Antibody variants against the competence protein TfoX

The target is the bacterial competence protein TfoX, or one domain of it: MSKPLQNDLPGLGPKSLAMLAAAGIHDRAALQRLGAVAAYLQIKRAGQPPSLNLLWALEGALTGQHWQTVAREERTRLLLTLDAAQHPPSP

The starting binder is an antibody Fv: VH: QVELVQSGAEVKKPGESLKISCKGSGYNFDYSLMGWVRQAPGKGLEWMGIILAYDSETRYSPSFQGQVTISADKSISTAYLQWSSLKASDTAMYYCARTVMLGKNFAYAYWGQGTLVTVSS VL: DIALTQPASVSGSPGQSITISCTGTSSDIGAKILISWYQQHPGKAPKLMIYENSNRPSGVSNRFSGSKSGNTASLTISGLQAEDEADYYCSSASHTKASTVFGGGTKLTVL

Backbone model:
């Protein structure tokens, strides 16, 4: 059972929350099931051309980190994960 | 399909400069790490360093820090390895290798064909 | 610095199983370190054979298996074939440090 969105996602401003909603991601539970990378891609597919700052902010909202800390310390992992999701290794 | 194509073999003299290249295709070049690996004749693989093309952030092996420059031009999906003054001991095969996140860490799943650099007087 | 030690050479006959070891200090291949294995034939680029200690990439024969126990990782090749004759390298990488280490390599000879 999910709660209504009440800014349970720290570090996400109104524009970011609107992009999530437009992509069908309406609460923390939905974002948590997807993870930051899959959510970022779902927003991109919805015709919203998000910056990578959104990716950092989505991860930070789930982990409790500031987006700047994510951008500094988790950037490599998140970018490699994004690349793998868009270009999976050959079978 | 992923391809890494390296520039051709080089024959140089000590003291000359050199820049060799590795062009990547078939993946997000900007969002991958590109590594450089040296193999001296008859010797093992030596990790030299790695670059994230997204912002050109680089890391060097302590053995190679200050000895070479690793760079990238993401507009043409190309990584570079560069010497300002070659030594005879730089004679080796040089590989570029692209990382892939496989599970919880990365591995070098794709390799270029190698660039042989020969430095002799 | 992480150091990975391998035997210089190993040998086996066709059809046999052989094991190549990769040993570090407890800080080098402890519980959180993930080991990859690479095969290199003469004049060719290395090929990824094992990642995350025991996983095979697509297209790698199930004759190749990997394991890790304590500070020792192992590559086992069963049903040895002539084309398995190559150099083998273990490796450890860290995405947080953006760094990599290779072992010294092991020459496998198929008798």
């Amino acid at each position: 059972m999910s709660k209504p969105l009440q800014n349970d996602l720290p570090g996400l401003g109104p524009k970011s929350l609107a992009m999530l909603a437009a992509a069908g991601i309406h609460d923390r539970a939905a974002l948590q099931r997807l993870g930051a990378v899959a959510a970022y891609l779902q927003i991109k597919r919805a015709g919203q051309p998000p910056s990578l700052n959104l990716l950092w902010a989505l991860e930070g909202a789930l982990t409790g980190q500031h987006w700047q800390t994510v951008a500094r310390e988790e950037r490599t992992r998140l970018l490699l994960t994004l690349d793998a999701a868009q270009h999976p290794p050959s079978p | 399909q992923v391809e890494l194509v390296q520039s051709g073999a080089e024959v140089k003299k000590p003291g000359e400069s050199l820049k060799i290249s590795c062009k990547g295709s078939g993946y997000n070049f900007d969002y991958s790490l590109m590594g450089w690996v040296r193999q001296a004749p008859g010797k093992g693989l030596e990790w030299m360093g790695i670059i994230l093309a997204y912002d050109s952030e680089t890391r060097y092996s302590p053995s190679f820090q200050g000895q070479v420059t690793i760079s990238a031009d993401k507009s043409i999906s190309t990584a570079y390895l560069q010497w300002s003054s070659l030594k005879a001991s730089d004679t080796a095969m040089y590989y570029c290798a692209r990382t892939v996140m496989l599970g919880k860490n990365f591995a070098y799943a794709y390799w270029g064909q190698g660039t042989l650099v020969t430095v002799s007087s | 610095d992480i150091a990975l030690t391998q035997p210089a050479s190993v040998s086996g006959s066709p059809g046999q199983s052989i094991t190549i070891s990769c040993t570090g200090t407890s800080s080098d291949i402890g519980a959180k370190i993930l080991i990859s294995w690479y095969q290199q034939h003469p004049g060719k680029a290395p090929k990824l054979m094992i990642y995350e200690n025991s996983n095979r990439p697509s297209g790698v024969s199930n004759r190749f298996s990997g394991s890790k126990s304590g500070n020792t990782a192992s590559l086992t090749i069963s049903g040895l074939q002539a084309e398995d004759e190559a150099d083998y390298y273990c490796s450890s990488a860290s995405h947080t440090k953006a760094s990599t280490v290779f072992g010294g390599g092991t020459k496998l000879t198929v008798l």

The Fv sits mainly on a helical stretch of TfoX, where Leu79, Leu80 and Leu82 lie between the positive Arg75 and the negative Asp83, with Leu52 and His87 nearby. Binder residues are labelled VH or VL, and all others belong to the target. Numbering runs sequentially along each chain and follows no antibody scheme.

Nothing was tested at the bench, so all structures and binding effects are a model's predictions. Each mutant is built from and compared with the reference, the best design so far.

What does VH Tyr54Val/Ala109Tyr do, given that VH Tyr54 rests against target Leu52, Arg75 and Leu79, while VH Ala109 makes no steady contact? Predicted binding is weaker, and the starting design remains the reference. The mutant cannot be placed reliably on the target. Valine may be too short to replace the ring, although the second substitution could also contribute.

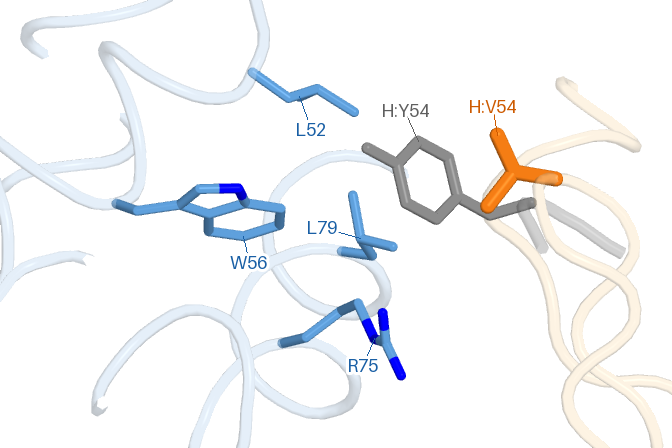
VH Tyr54Val is laid onto the reference pose, with the old side chain gray, the new one orange, and target Leu52, Trp56, Arg75 and Leu79 blue. Only one of the repeated predictions is pictured each time, with dashes for its possible hydrogen bonds; the description keeps to bonds found in a majority of the models.

VH Thr99 only grazes Leu80, so what follows from VH Thr99Ala? Predicted binding is about the same, and the substitution is not kept. Alanine grazes Leu80 too, suggesting that the threonine hydroxyl adds little. Elsewhere, VH Asn28 loses its contacts with Asp83 and Gln86 at no evident net cost.

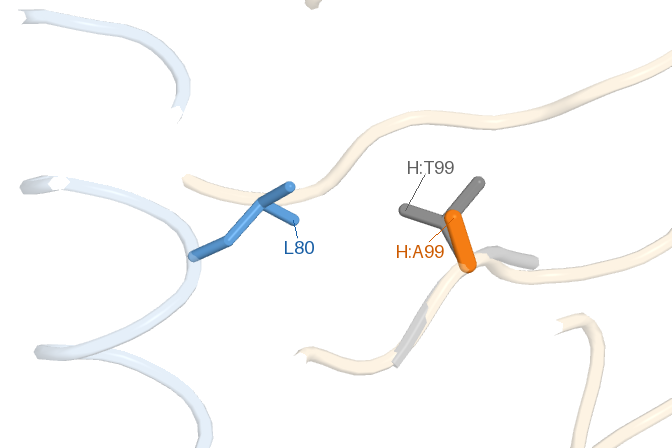
VH Thr99Ala is shown beside target Leu80.

VH Tyr31 lies against target Leu52, Leu79 and Leu82, and VH Arg98 forms a salt bridge with Asp83. How does VH Tyr31Arg/Arg98Thr fare? It is predicted to diminish binding and is dropped. No dependable pose emerges. Placing a charge among leucines and removing a salt bridge are both plausible costs, but this mutant cannot separate them.

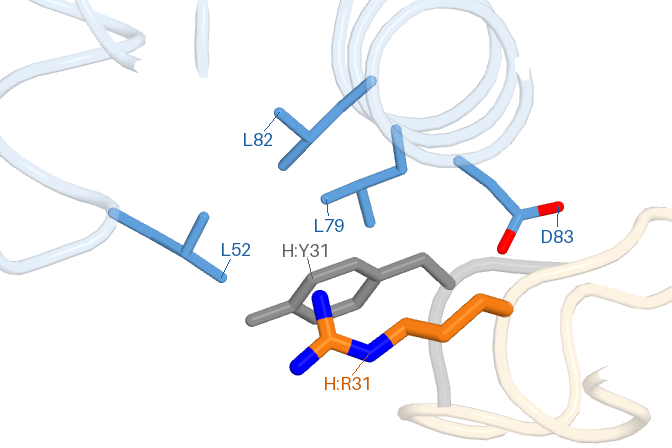
VH Tyr31Arg appears with target Leu52, Leu79, Leu82 and Asp83.

What happens when VH Tyr54Trp enlarges the ring that meets target Leu52, Arg75 and Leu79? Predicted binding weakens, so tyrosine stays. The new contacts are too uncertain to read. Aromatic character alone is apparently not enough, perhaps because the double ring is too bulky for this spot.

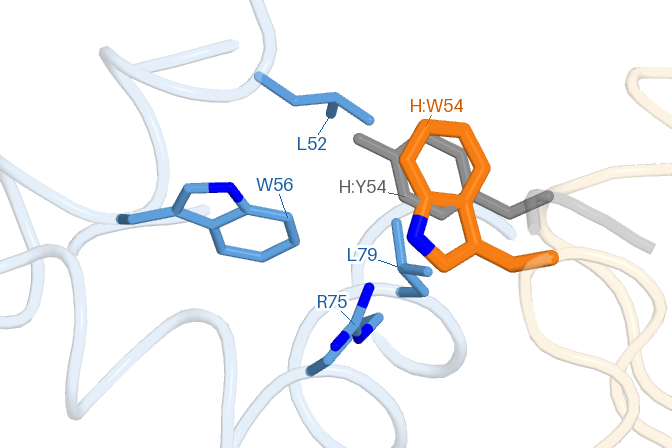
VH Tyr54Trp is shown among target Leu52, Trp56, Arg75 and Leu79.

In CDR-H3, VH Met101 contacts Arg77 and Leu80, and VH Phe106 also meets Leu80. What is the effect of VH Met101Leu/Phe106Tyr? The pair gives weaker predicted binding and is set aside. Without a trustworthy pose, the cause is conjecture: a branched leucine or an added hydroxyl might disturb the close fit around Leu80.

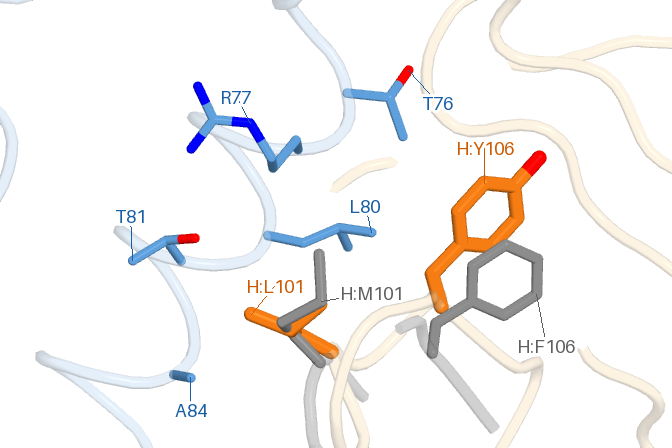
VH Met101Leu/Phe106Tyr appears with target Thr76, Arg77, Leu80, Thr81 and Ala84.

How does VH Tyr54Met perform, offering target Leu52, Arg75 and Leu79 a flexible chain in place of a ring? It is predicted to diminish binding, and the reference stands. The model settles on no reliable arrangement. Taken with valine and tryptophan, the result suggests that shape matters here as well as hydrophobicity.

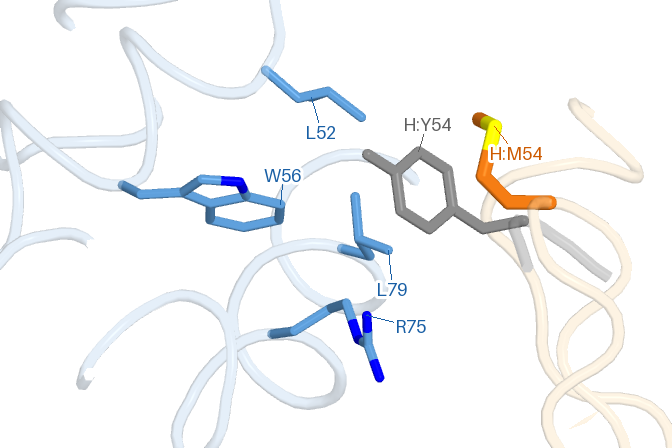
VH Tyr54Met is laid onto the reference pose near target Leu52, Trp56, Arg75 and Leu79.

VH Asn28 has a backbone hydrogen bond with Asp83 and further hydrogen bonds with Gln86 and His87, while VH Leu52 touches Arg75 and Leu79. What comes of VH Asn28Ser/Leu52Phe? Predicted binding is stronger, and this mutant becomes the reference. The serine makes a backbone hydrogen bond with His87, and the phenylalanine reaches Thr76 as well as Arg75 and Leu79. VH Tyr31 exchanges target Leu52 and Leu79 for Lys44 and Gln86. Either substitution could be behind this resettling.

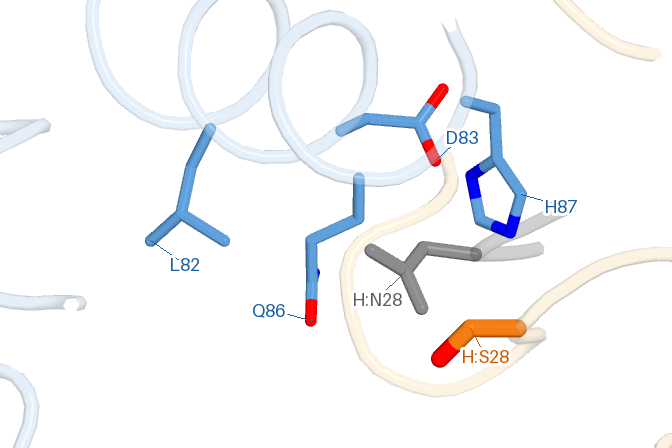
VH Asn28Ser is shown with target Leu82, Asp83, Gln86 and His87.

In CDR-L3, VL His95 leans on Thr76 and shares a backbone hydrogen bond with it. What does VL His95Leu do? It is predicted to boost binding and is carried forward. Leucine keeps both interactions and also lies against Arg77. A likely explanation is that its nonpolar side chain suits the hydrocarbon stem of arginine better than a polar ring does.

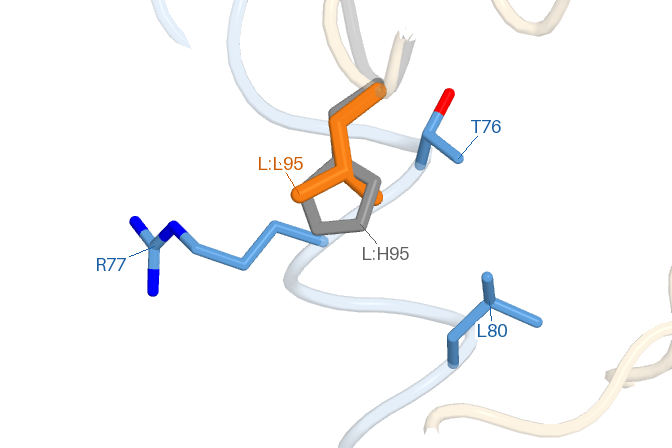
VL His95Leu appears beside target Thr76, Arg77 and Leu80.

VH Phe52 now covers Arg75, Thr76 and Leu79. What if VH Phe52Leu restores the original residue? Predicted binding hardly changes, and the reference keeps phenylalanine. Leucine only brushes those residues, while VH Ser28 picks up contact with Asp83. The ring seems dispensable, which points to VH Asn28Ser as the likelier source of the earlier pair's gain.

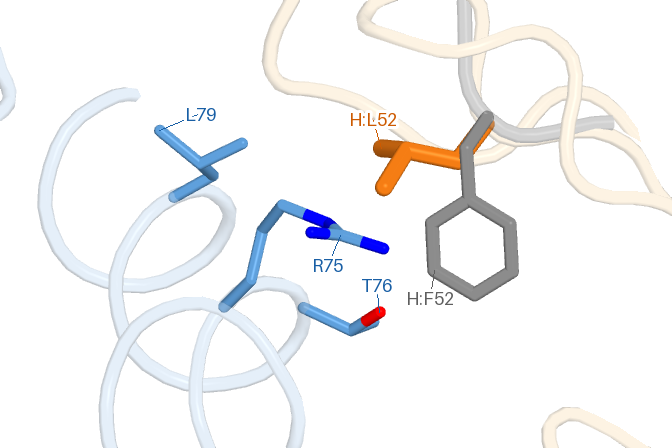
VH Phe52Leu is shown with target Arg75, Thr76 and Leu79, the old binder laid onto the new pose.

VH Ser28 has a backbone hydrogen bond with His87, and VH Arg59 sits near the similarly charged Arg75. How does VH Ser28Tyr/Arg59Gly compare? Predicted binding is much weaker, and neither substitution is kept. Tyrosine retains the bond and presses against His87, VH Glu57 gains a salt bridge with Arg75, and VH Phe52 loses Thr76. These contacts do not explain so large a drop, though glycine might loosen the edge of CDR-H2.

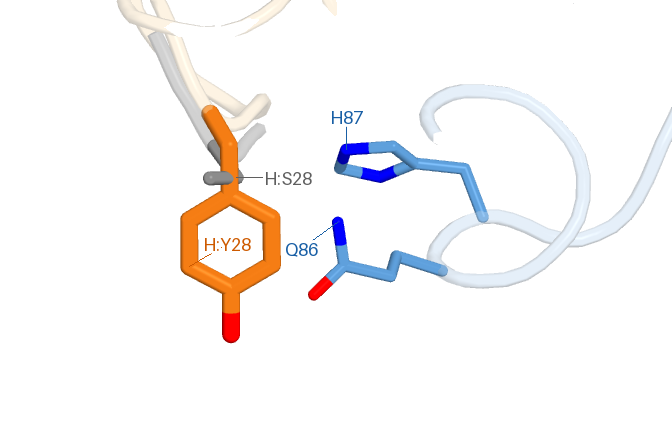
VH Ser28Tyr appears with target Gln86 and His87.

What results from VH Arg59Ala/VL Pro57Trp, which replaces the same arginine near Arg75 and a CDR-L2 proline that skims Pro91? It is predicted to diminish binding, so the reference holds. Alanine has no steady contact, tryptophan meets Pro89, and VH Phe52 again loses Thr76. Both mutants lacking VH Arg59 fall behind, hinting at a structural role, but neither isolates it.

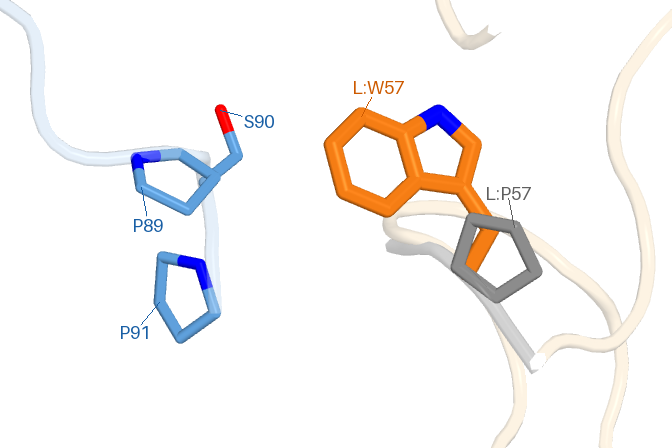
VL Pro57Trp is shown beside target Pro89, Ser90 and Pro91.

VH Phe52 contacts Arg75, Thr76 and Leu79, whereas VL Arg56 has no regular partner on the target. Where does VH Phe52Glu/VL Arg56Tyr land? Its predicted binding is level with the reference, which is retained. Glutamate lies along Arg75 and Leu79 and forms a salt bridge with Arg75, while the tyrosine finds no steady contact. The charge pair may make up for the lost ring.

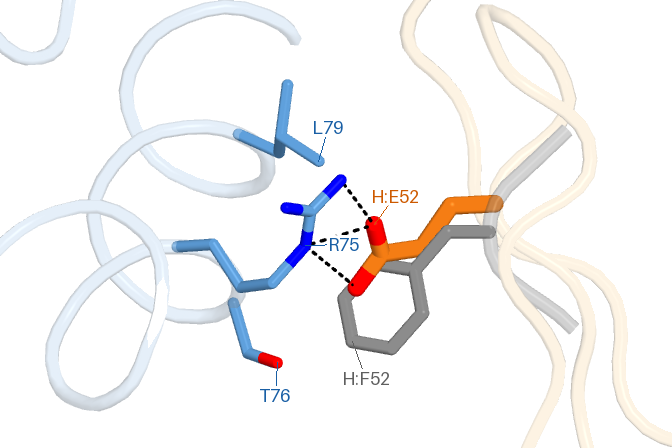
VH Phe52Glu appears with target Arg75, Thr76 and Leu79.

VH Tyr31 now hydrogen-bonds to Tyr40 and Lys44 and touches target Leu52, Leu82 and Gln86, while VH Leu33 meets Leu80. What does VH Tyr31Met/Leu33Asn change? Predicted binding stays much the same, and the pair is not adopted. Methionine keeps Leu82 and Gln86, and asparagine only skims Leu80 and Asp83. A new hydrogen bond from VH Ser32 to Asp83 may offset the losses.

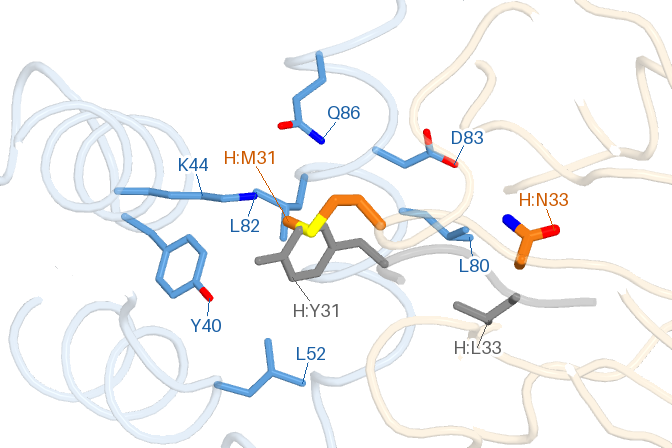
VH Tyr31Met/Leu33Asn is shown with target Tyr40, Lys44, Leu52, Leu80, Leu82, Asp83 and Gln86.

In the current reference, VH Tyr54 rests on target Leu52, and VH Thr99 lightly touches Leu80 and Asp83. How does VH Tyr54Phe/Thr99Ala fare? The pair is predicted to boost binding and becomes the reference. Both positions keep their contacts. Nearby, VH Asp55 meets target Leu52, VH Tyr31 settles against Lys44, and VH Arg98 gains a hydrogen bond to His87. Since VH Thr99Ala alone was neutral in the starting design, phenylalanine is the likelier cause. It may preserve the ring's fit while removing a polar hydroxyl from beside a leucine.

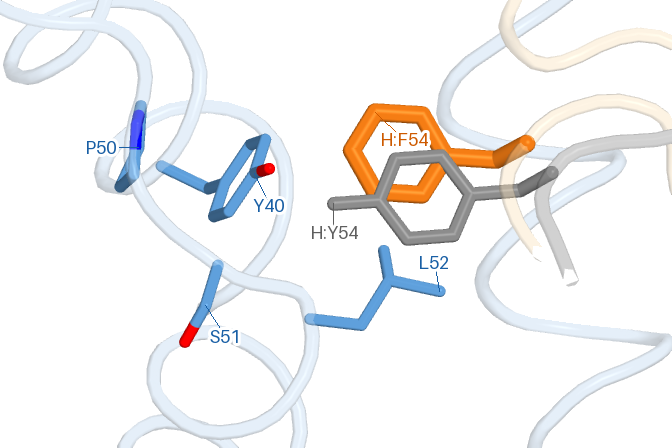
VH Tyr54Phe appears with target Tyr40, Pro50, Ser51 and Leu52.

VH Ser32 just reaches Asp83, while VH Arg98 pairs with that aspartate and hydrogen-bonds to His87. What is the effect of VH Ser32Asp/Arg98Met? Predicted binding is far weaker, and the mutant is discarded. Methionine touches His87 but cannot form the salt bridge, and the new aspartate sits close to Asp83. Together, the substitutions probably turn attraction into repulsion.

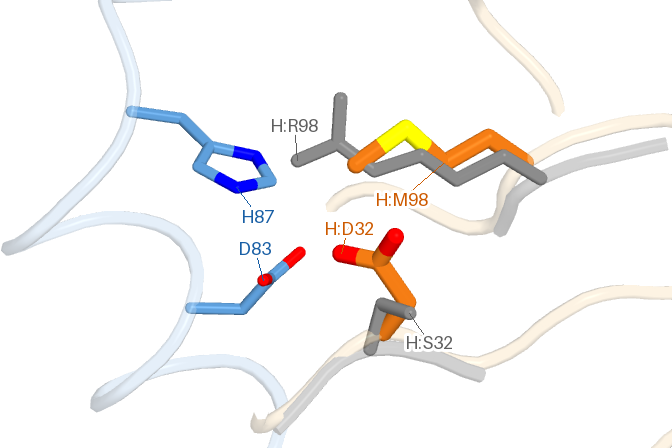
VH Ser32Asp/Arg98Met is shown beside target Asp83 and His87.

VH Tyr31 hydrogen-bonds to Tyr40 and contacts target Lys44, Leu52 and Leu82, while VH Phe52 spans Arg75, Thr76 and Leu79. What about VH Tyr31Asn/Phe52Asn? Weaker predicted binding leaves the reference in place. VH Asn31 touches Leu82 and Gln86, and VH Asn52 holds only Leu79. Each position has tolerated losing its ring before, so the difficulty may be that short polar side chains cover too little of this surface.

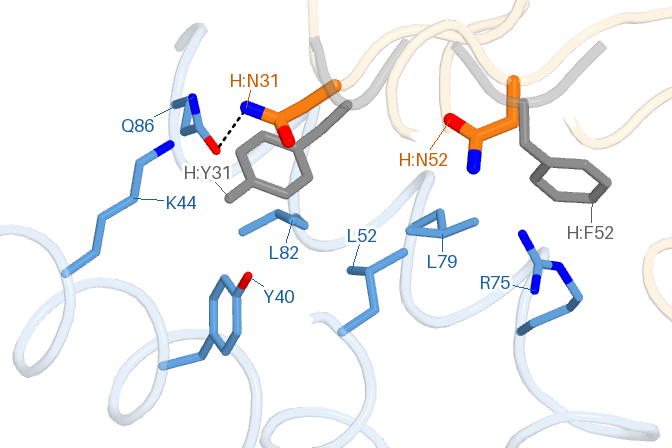
VH Tyr31Asn/Phe52Asn appears with target Tyr40, Lys44, Leu52, Arg75, Leu79, Leu82 and Gln86.

VH Tyr27 lies against His87, and VL Ala98 against Thr76. What follows from VH Tyr27Leu/VL Ala98Trp? It is predicted to diminish binding sharply and is not kept. Both new residues retain those partners, and tryptophan adds a hydrogen bond to Thr76, but VH Tyr31 loses Tyr40 and Lys44. The local contacts do not account for the drop. Either substitution might shift how the Fv sits.

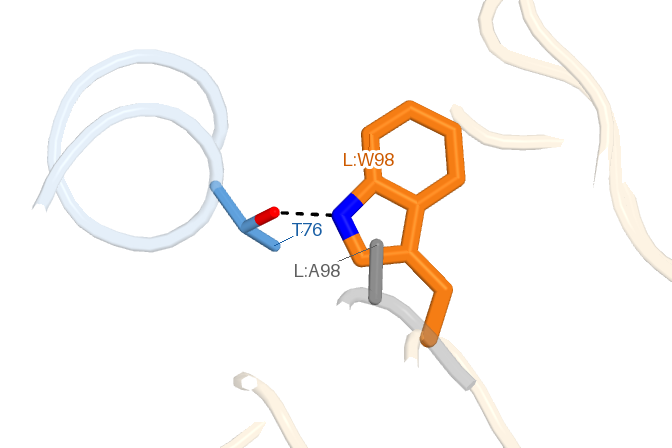
VL Ala98Trp is shown next to target Thr76.

The best design overall carries VH Asn28Ser/Leu52Phe/Tyr54Phe/Thr99Ala and VL His95Leu, and its predicted binding is far stronger than that of the starting Fv.

Its sequence is: VH: QVELVQSGAEVKKPGESLKISCKGSGYSFDYSLMGWVRQAPGKGLEWMGIIFAFDSETRYSPSFQGQVTISADKSISTAYLQWSSLKASDTAMYYCARAVMLGKNFAYAYWGQGTLVTVSS VL: DIALTQPASVSGSPGQSITISCTGTSSDIGAKILISWYQQHPGKAPKLMIYENSNRPSGVSNRFSGSKSGNTASLTISGLQAEDEADYYCSSASLTKASTVFGGGTKLTVL

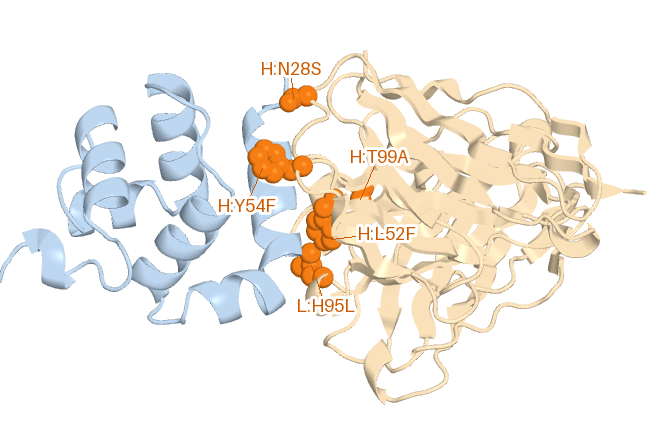
The whole final complex shows the target in pale blue and the binder in pale orange, with side chains that differ from the start as orange spheres.

The predictions favor a binder that covers the target's leucines with well-fitted nonpolar side chains and complements the charges on either side. The clearest preferences are a single aromatic ring at VH 54, apparently best as phenylalanine against target Leu52, and leucine at VL 95 against Thr76 and Arg77. VH Met101 and VH Phe106 cover Leu80, VH Arg98 pairs with Asp83, and VH Asp55 pairs with Arg75. A small serine appears to suit VH 28, near His87. Other positions allow more freedom: VH 52 accepts phenylalanine, leucine or glutamate, and VH 31 accepts tyrosine or methionine in the combinations tried.

The predictions disfavor valine, methionine and tryptophan at VH 54. The other cautions come from paired substitutions, where blame is uncertain. The largest predicted losses follow trading positive for negative charge near Asp83, combining tyrosine at VH 28 with glycine at VH 59, and combining leucine at VH 27 with tryptophan at VL 98. The modelled results also argue for keeping VH Arg59 and VH Arg98, leaving the CDR-H3 pair over Leu80 intact, and avoiding asparagine at VH 31 and VH 52 together.